Substitutions in a minibinder against a bacterial DUF2218 domain-containing protein

Target, a bacterial DUF2218 domain-containing protein: MPTSTAAVATDRGGRYIKQLCSHFSKKAESVYDESSGHTVFEFGEARMTATDTELRLEVSAADEPLLGRVEYVVADHLERFAARDGLTVEWRRDT

Starting binder: MPDLAGMSDAEFRAFAEEFFAHPPRLPRREERRLERAIEREFRRRGELKDPRVRLILRAMFSW

Modelled complex:
């Protein structure tokens, strides 16, 4: 199953997990706690984990185009929520 | 706006899949306009029953 990961340097990972999961829960199964989150879209899924210095994102989907869509949705929303931090997400595809 | 109606079936499908998987960086308003145009074109070609097309459209308009 195609997967992709990103590690974003931030000490606000827990805040961003809450913002992402709260937003996605409007139309997807999305749950979170203080340091982790999991969202299941019809077209793929995302897992999020935070430490004091890092937000780790792991996304997966049934094929490469669907994986690209999950990457876009997650990164677009994170970058908007974290606009004042100037974060960008760089994905690394697993083969 | 690309000429969607002028594309062959294969060209349009490839365009829609590429836009879906790798959205260009556009202002939100222009992105939305292109998404609606893609949906209208799938409808015009009678492709809305295709499971892949339905998944693409739901994933584009849900977020």
């Amino acid at each position: 199953m195609p997967t992709s990961t990103a590690a974003v340097a931030t000490d606000r990972g827990g805040r961003y997990i809450k913002q992402l999961c709260s937003h996605f829960s409007k139309k997807a199964e999305s749950v979170y706690d203080e340091s982790s989150g999991h969202t299941v879209f019809e077209f793929g899924e995302a897992r999020m984990t935070a430490t004091d210095t890092e937000l780790r994102l792991e996304v997966s989907a049934a094929d490469e185009p669907l994986l690209g869509r999950v990457e876009y949705v997650v990164a677009d929303h994170l970058e908007r929520f974290a606009a004042r931090d100037g974060l960008t997400v760089e994905w690394r595809r697993d083969t | 706006m690309p000429d969607l109606a002028g594309m062959s079936d294969a060209e349009f499908r490839a365009f829609a899949e590429e836009f879906f998987a790798h959205p260009p960086r556009l202002p939100r308003r222009e992105e939305r306009r292109l998404e609606r145009a893609i949906e209208r074109e799938f409808r015009r070609r009678g492709e809305l029953k295709d499971p892949r097309v339905r998944l693409i459209l739901r994933a584009m308009f849900s977020w």

All structures and outcomes here were computed predictions, and none was checked by experiment.

1. According to the structural model, E47Q left binding to the target about the same. Binder position 47 lay in a loop, where neither glutamate nor glutamine kept up a contact with the target, so its charge probably mattered little. The starting design was retained.

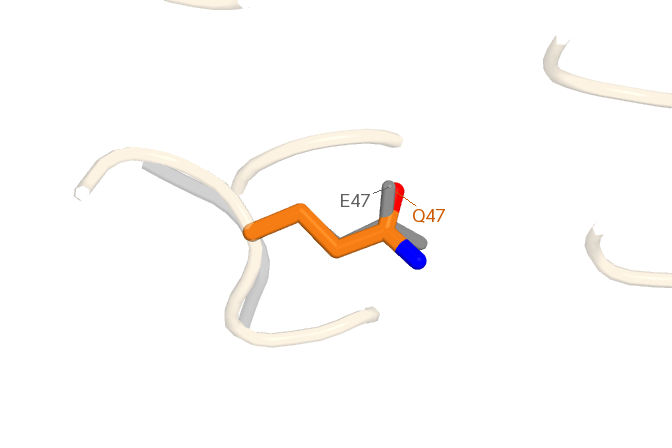
E47Q, with the old side chain gray and the new one orange; target residues, blue in close-ups, were too distant to be drawn. The close-ups each come from a single predicted structure, whose polar contacts are dashed; the description keeps to bonds found in a majority of the models.

2. On a quick pass, R52N seemed to hurt predicted binding badly. Binder R52, in helix 3, had formed a salt bridge with target D63 and rested against L66. With the short, neutral asparagine, the binder could not be placed reliably, suggesting that arginine's reach and charge helped anchor it. R52 stayed.

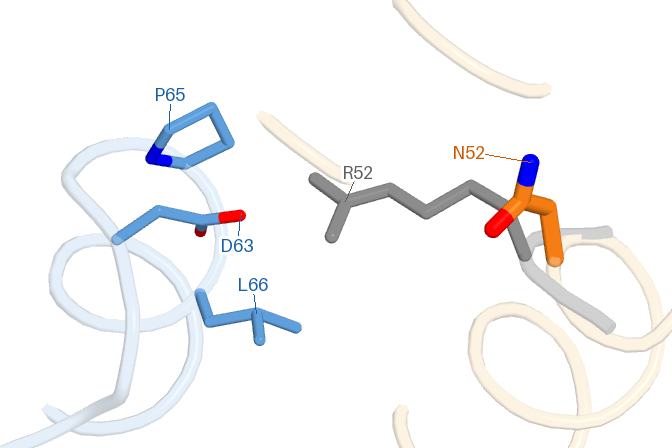
R52N with target D63, P65 and L66.

3. Against the target, the R28H variant was predicted to perform on par with the best design so far. In binder helix 2, R28 had held a positive charge near target R80, whereas histidine packed against that residue. Easing the apparent repulsion brought no clear benefit, and the substitution was not kept.

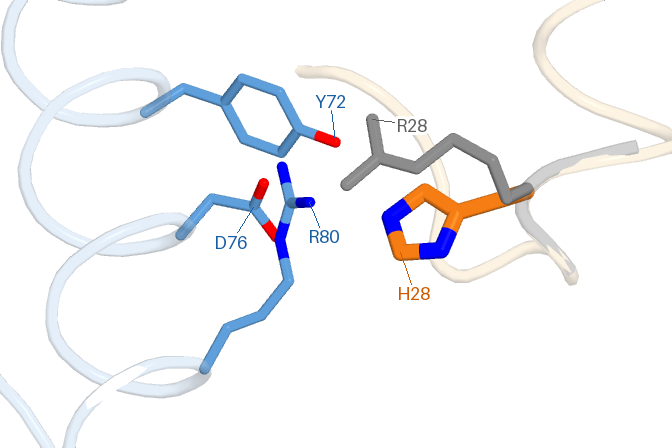
R28H with target Y72, D76 and R80.

4. As for the E35Q variant, it was predicted to bind the target far better. Binder E35, in helix 2, had only grazed target R69, and glutamine made no lasting contact. The substitution removed a negative charge, but the contacts did not explain the gain. This became the best design so far.

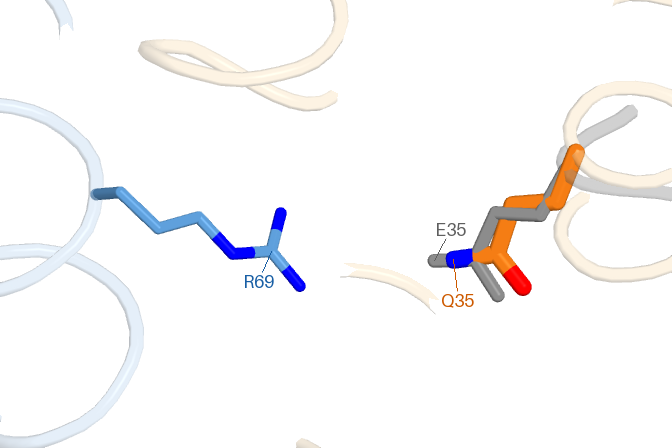
E35Q with target R69.

5. In the structural model, F20Y greatly decreased binding. Binder F20, in helix 1, had lain against target L66 and R69, with a backbone hydrogen bond to R69. Tyrosine kept these and added P65, so no lost contact accounted for the drop. Its hydroxyl may have been costly to bury near proline and leucine. F20 was retained.

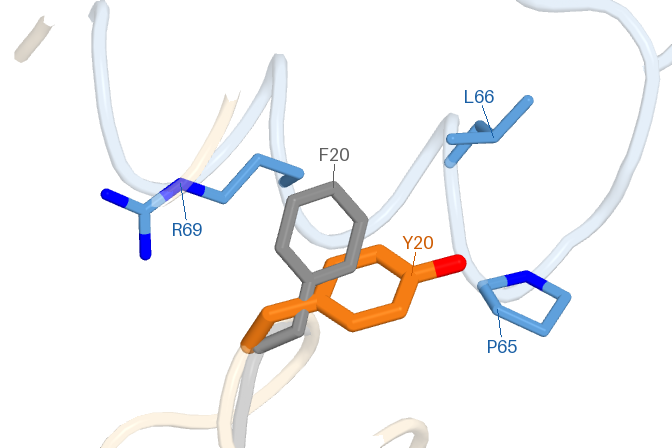
F20Y with target P65, L66 and R69.

6. At first look, R58E appeared to do major harm to predicted binding. The salt bridge from binder R58, in helix 3, to target E42 gave way to a close pairing of negative charges. Trading attraction for repulsion was the likely cause, and the variant was dropped.

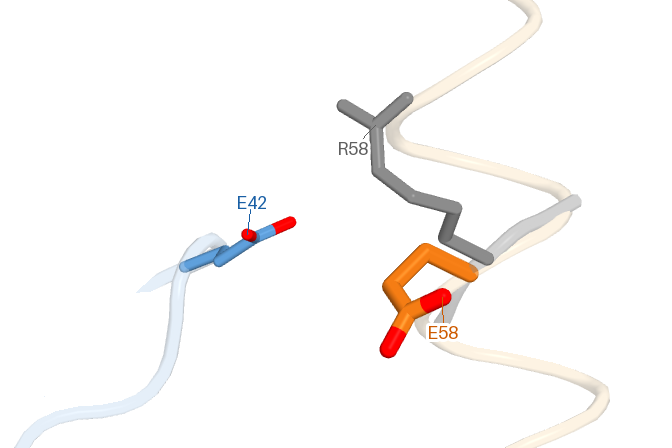
R58E with target E42.

7. The A21P variant performed worse in the model than the best design so far. In binder helix 1, proline kept alanine's contact with target P65 and also reached G68. Binder F20 gained packing with P65, and binder A59 and M60 gained backbone hydrogen bonds to target R69, while binder E31 lost its hydrogen bond to target Y72. Proline, which lacks a backbone amide hydrogen, may have strained the helix. A21 stayed.

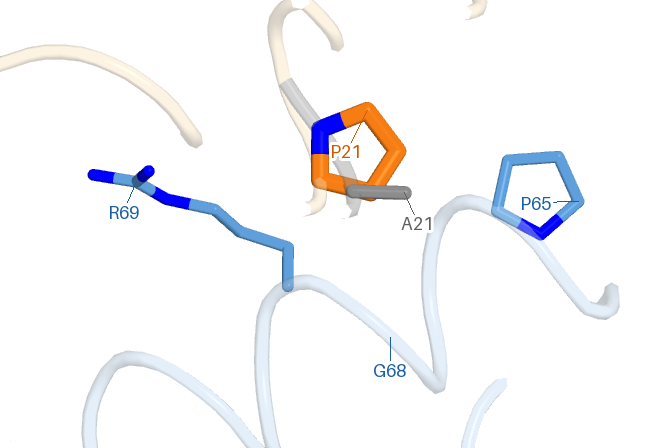
A21P with target P65, G68 and R69.

8. With the M60F variant, the prediction was much weaker binding. Binder M60, in helix 3, had only brushed target R69, and phenylalanine pressed against it. Binder F20 gained target P65 but lost L66 and its backbone hydrogen bond to R69, and binder P23 came away from target Y72. Binder A21 picked up target E64 and a backbone hydrogen bond to R93. The rigid ring seemed to have displaced the region around helix 1, and it was not kept.

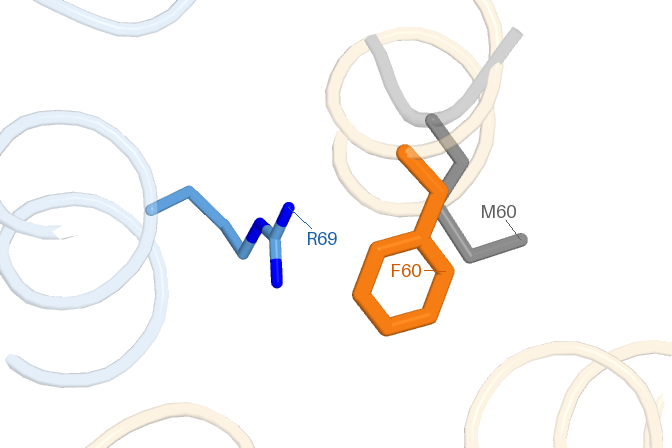
M60F with target R69.

9. According to the model, M60L sharply decreased binding. Leucine touched target R69 as lightly as methionine had, while binder F20 gained target P65 and binder A59 gained a backbone hydrogen bond to R69. These contacts left the loss unexplained. Since both replacements fared poorly, methionine's flexible, unbranched chain may have suited the local packing. It was retained.

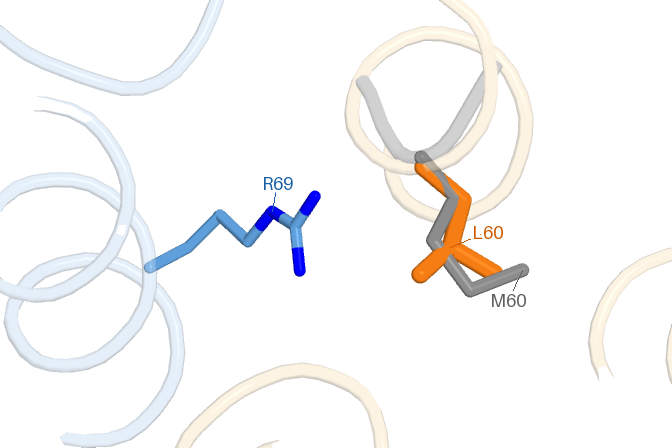
M60L with target R69.

10. A quick pass on E31D suggested a large loss of predicted binding. In binder helix 2, aspartate kept the hydrogen bond to target Y72 and also packed against it. Binder F20 and R52 both lost target L66, and F20 exchanged its backbone hydrogen bond to R69 for packing with P65. Binder A21 gained target E64 and a backbone hydrogen bond to R93. The shorter side chain may have pulled the binder into a poorer position. E31 stayed.

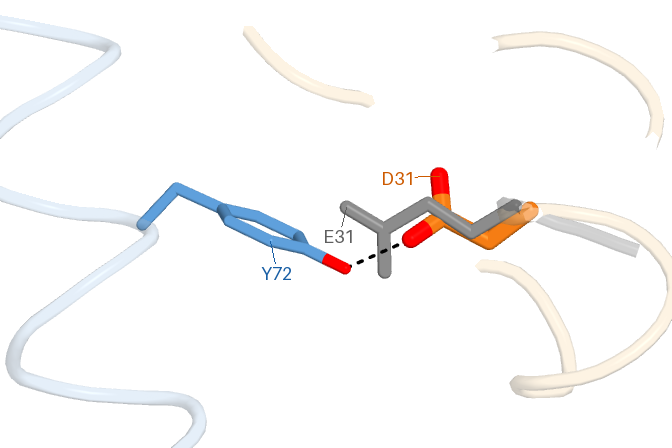
E31D with target Y72, the old binder superposed on the new pose.

11. Against the target, the A59V variant was predicted to outperform the best design so far. In binder helix 3, valine kept alanine's contact with target F43 and extended to R69, plausibly filling spare room with its extra methyl groups. Binder S62 gained a backbone hydrogen bond to target K27, binder W63 regained contact with target A28, and binder R28 no longer sat near target R80. Binder L55 lost F43, and binder E31 lost its hydrogen bond to target Y72, which therefore seemed dispensable. A59V was carried forward alongside E35Q.

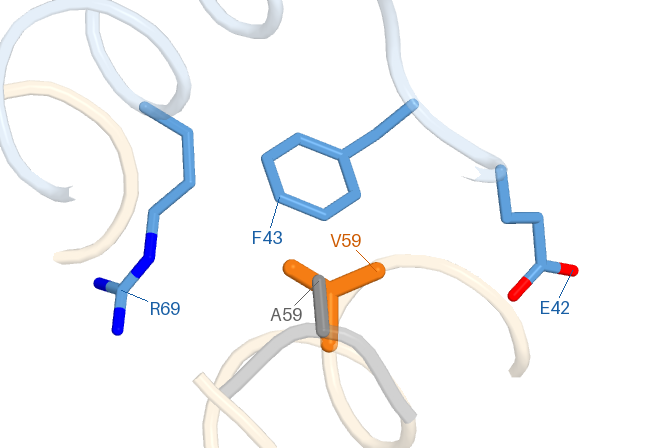
A59V with target E42, F43 and R69.

12. As for the F20W variant, it was expected to bind far worse. Binder F20 now lay against target P65, L66 and R69. Tryptophan kept the backbone hydrogen bond to R69 and the packing with L66 and R69, but lost P65, while binder L55 parted from L66. The larger ring was probably too bulky for the site and was not kept.

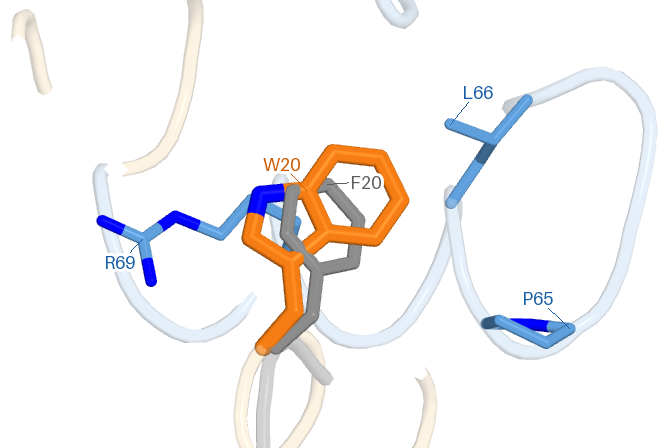
F20W with target P65, L66 and R69.

13. In the structural model, F20L left binding essentially unaffected. Leucine gave up target P65 and L66 but retained the packing and backbone hydrogen bond with R69. A smaller nonpolar side chain therefore appeared sufficient, even without an aromatic ring. The best design so far did not change.

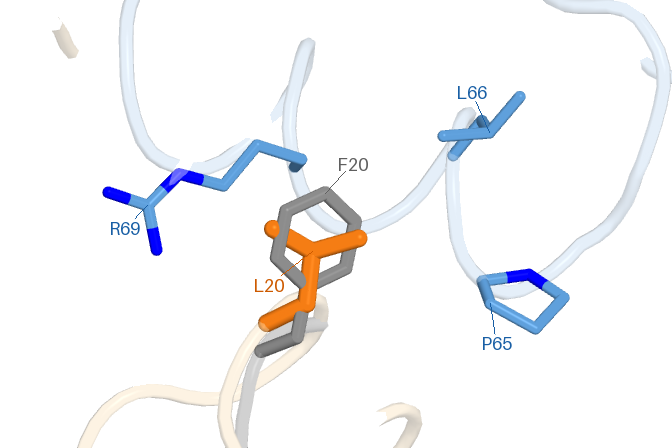
F20L with target P65, L66 and R69.

14. At first look, F20Q seemed to hurt predicted binding severely. Glutamine kept the backbone hydrogen bond to target R69 and hydrogen-bonded to the backbone of P65, while binder W63 gained a backbone hydrogen bond to R69. The packing at position 20 disappeared, however, and the new polar contacts apparently could not replace it. F20 stayed.

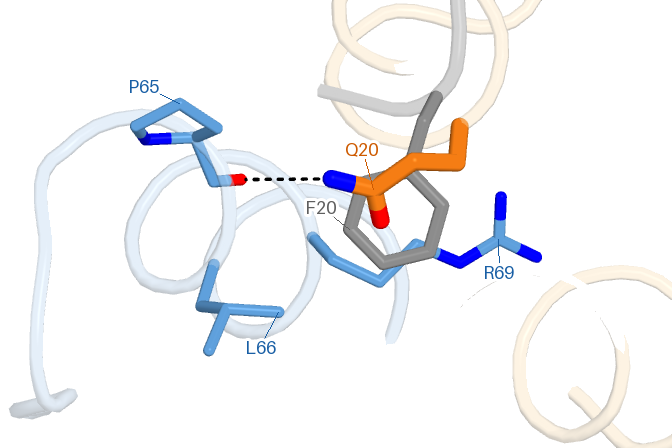
F20Q with target P65, L66 and R69.

15. The F20Y variant, this time made with V59 present, performed far worse in the model than the best design so far. Tyrosine reproduced phenylalanine's contacts with target P65, L66 and R69, so these again offered no explanation. Together with glutamine, it suggested that the site disfavored polar groups. The variant was dropped.

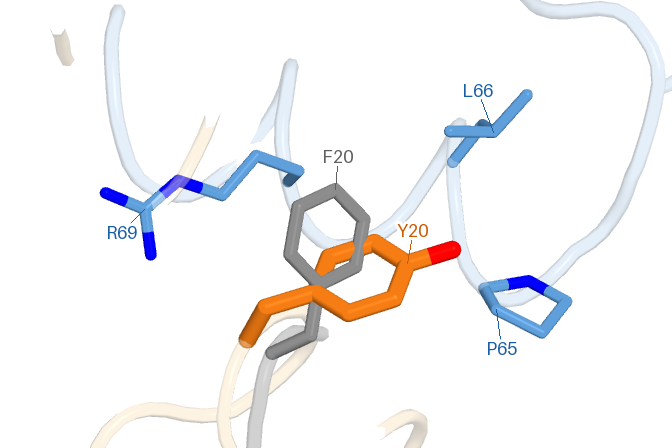
F20Y in the V59 binder, with target P65, L66 and R69.

16. With the R58L variant, the prediction was weaker binding. Leucine only skimmed target E42 and could not form the salt bridge, and binder R28 again came near the like charge of target R80. The penalty was milder than R58E had incurred earlier, consistent with losing an attraction without placing an acid beside E42. R58 was retained.

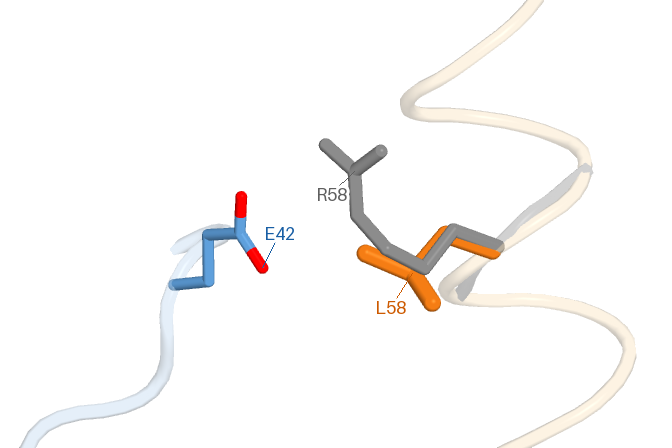
R58L with target E42.

17. According to the structural model, F19L left binding about the same. At this position in binder helix 1, both phenylalanine and leucine made only glancing contact with target R69, so the ring probably contributed little to the interface. The substitution was not kept.

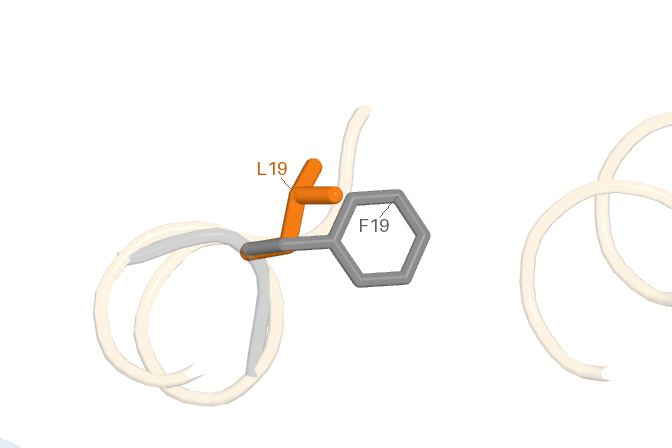
F19L, with no target residue near enough to be drawn.

The best design overall carried E35Q and A59V. It was predicted to bind far better than the starting design, and its interface was modelled with confidence.

Final binder: MPDLAGMSDAEFRAFAEEFFAHPPRLPRREERRLQRAIEREFRRRGELKDPRVRLILRVMFSW

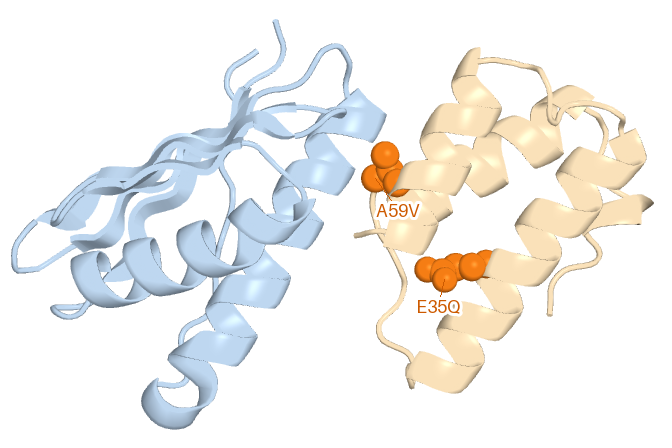
The whole final complex, with the target pale blue, the binder pale orange and the side chains from E35Q and A59V as orange spheres.

The predictions favored a binder with nonpolar packing supported by salt bridges. In helix 3, they favored arginines at 52 and 58, facing target D63 and E42, and valine over alanine at 59, against target F43 and R69. In helix 1, position 20 called for a medium-sized nonpolar side chain, phenylalanine or leucine, against target R69. Glutamine at 35 and methionine at 60 were also preferred, although their direct contacts did not show why.

Other parts of the final interface were never varied, so their preferences remained unknown. Binder W63 nestled among target F24, K27, A28, F41, F43 and V73, and binder L55 met target E42 and L66. Binder E17 and P23 rested on target P65 and Y72, respectively.

The predictions argued against removing either salt bridge, placing a polar or oversized side chain at binder position 20, introducing proline at 21, shortening E31, or replacing M60 with leucine or phenylalanine. Added contacts alone were a poor guide, since several variants gained them and still lost predicted binding.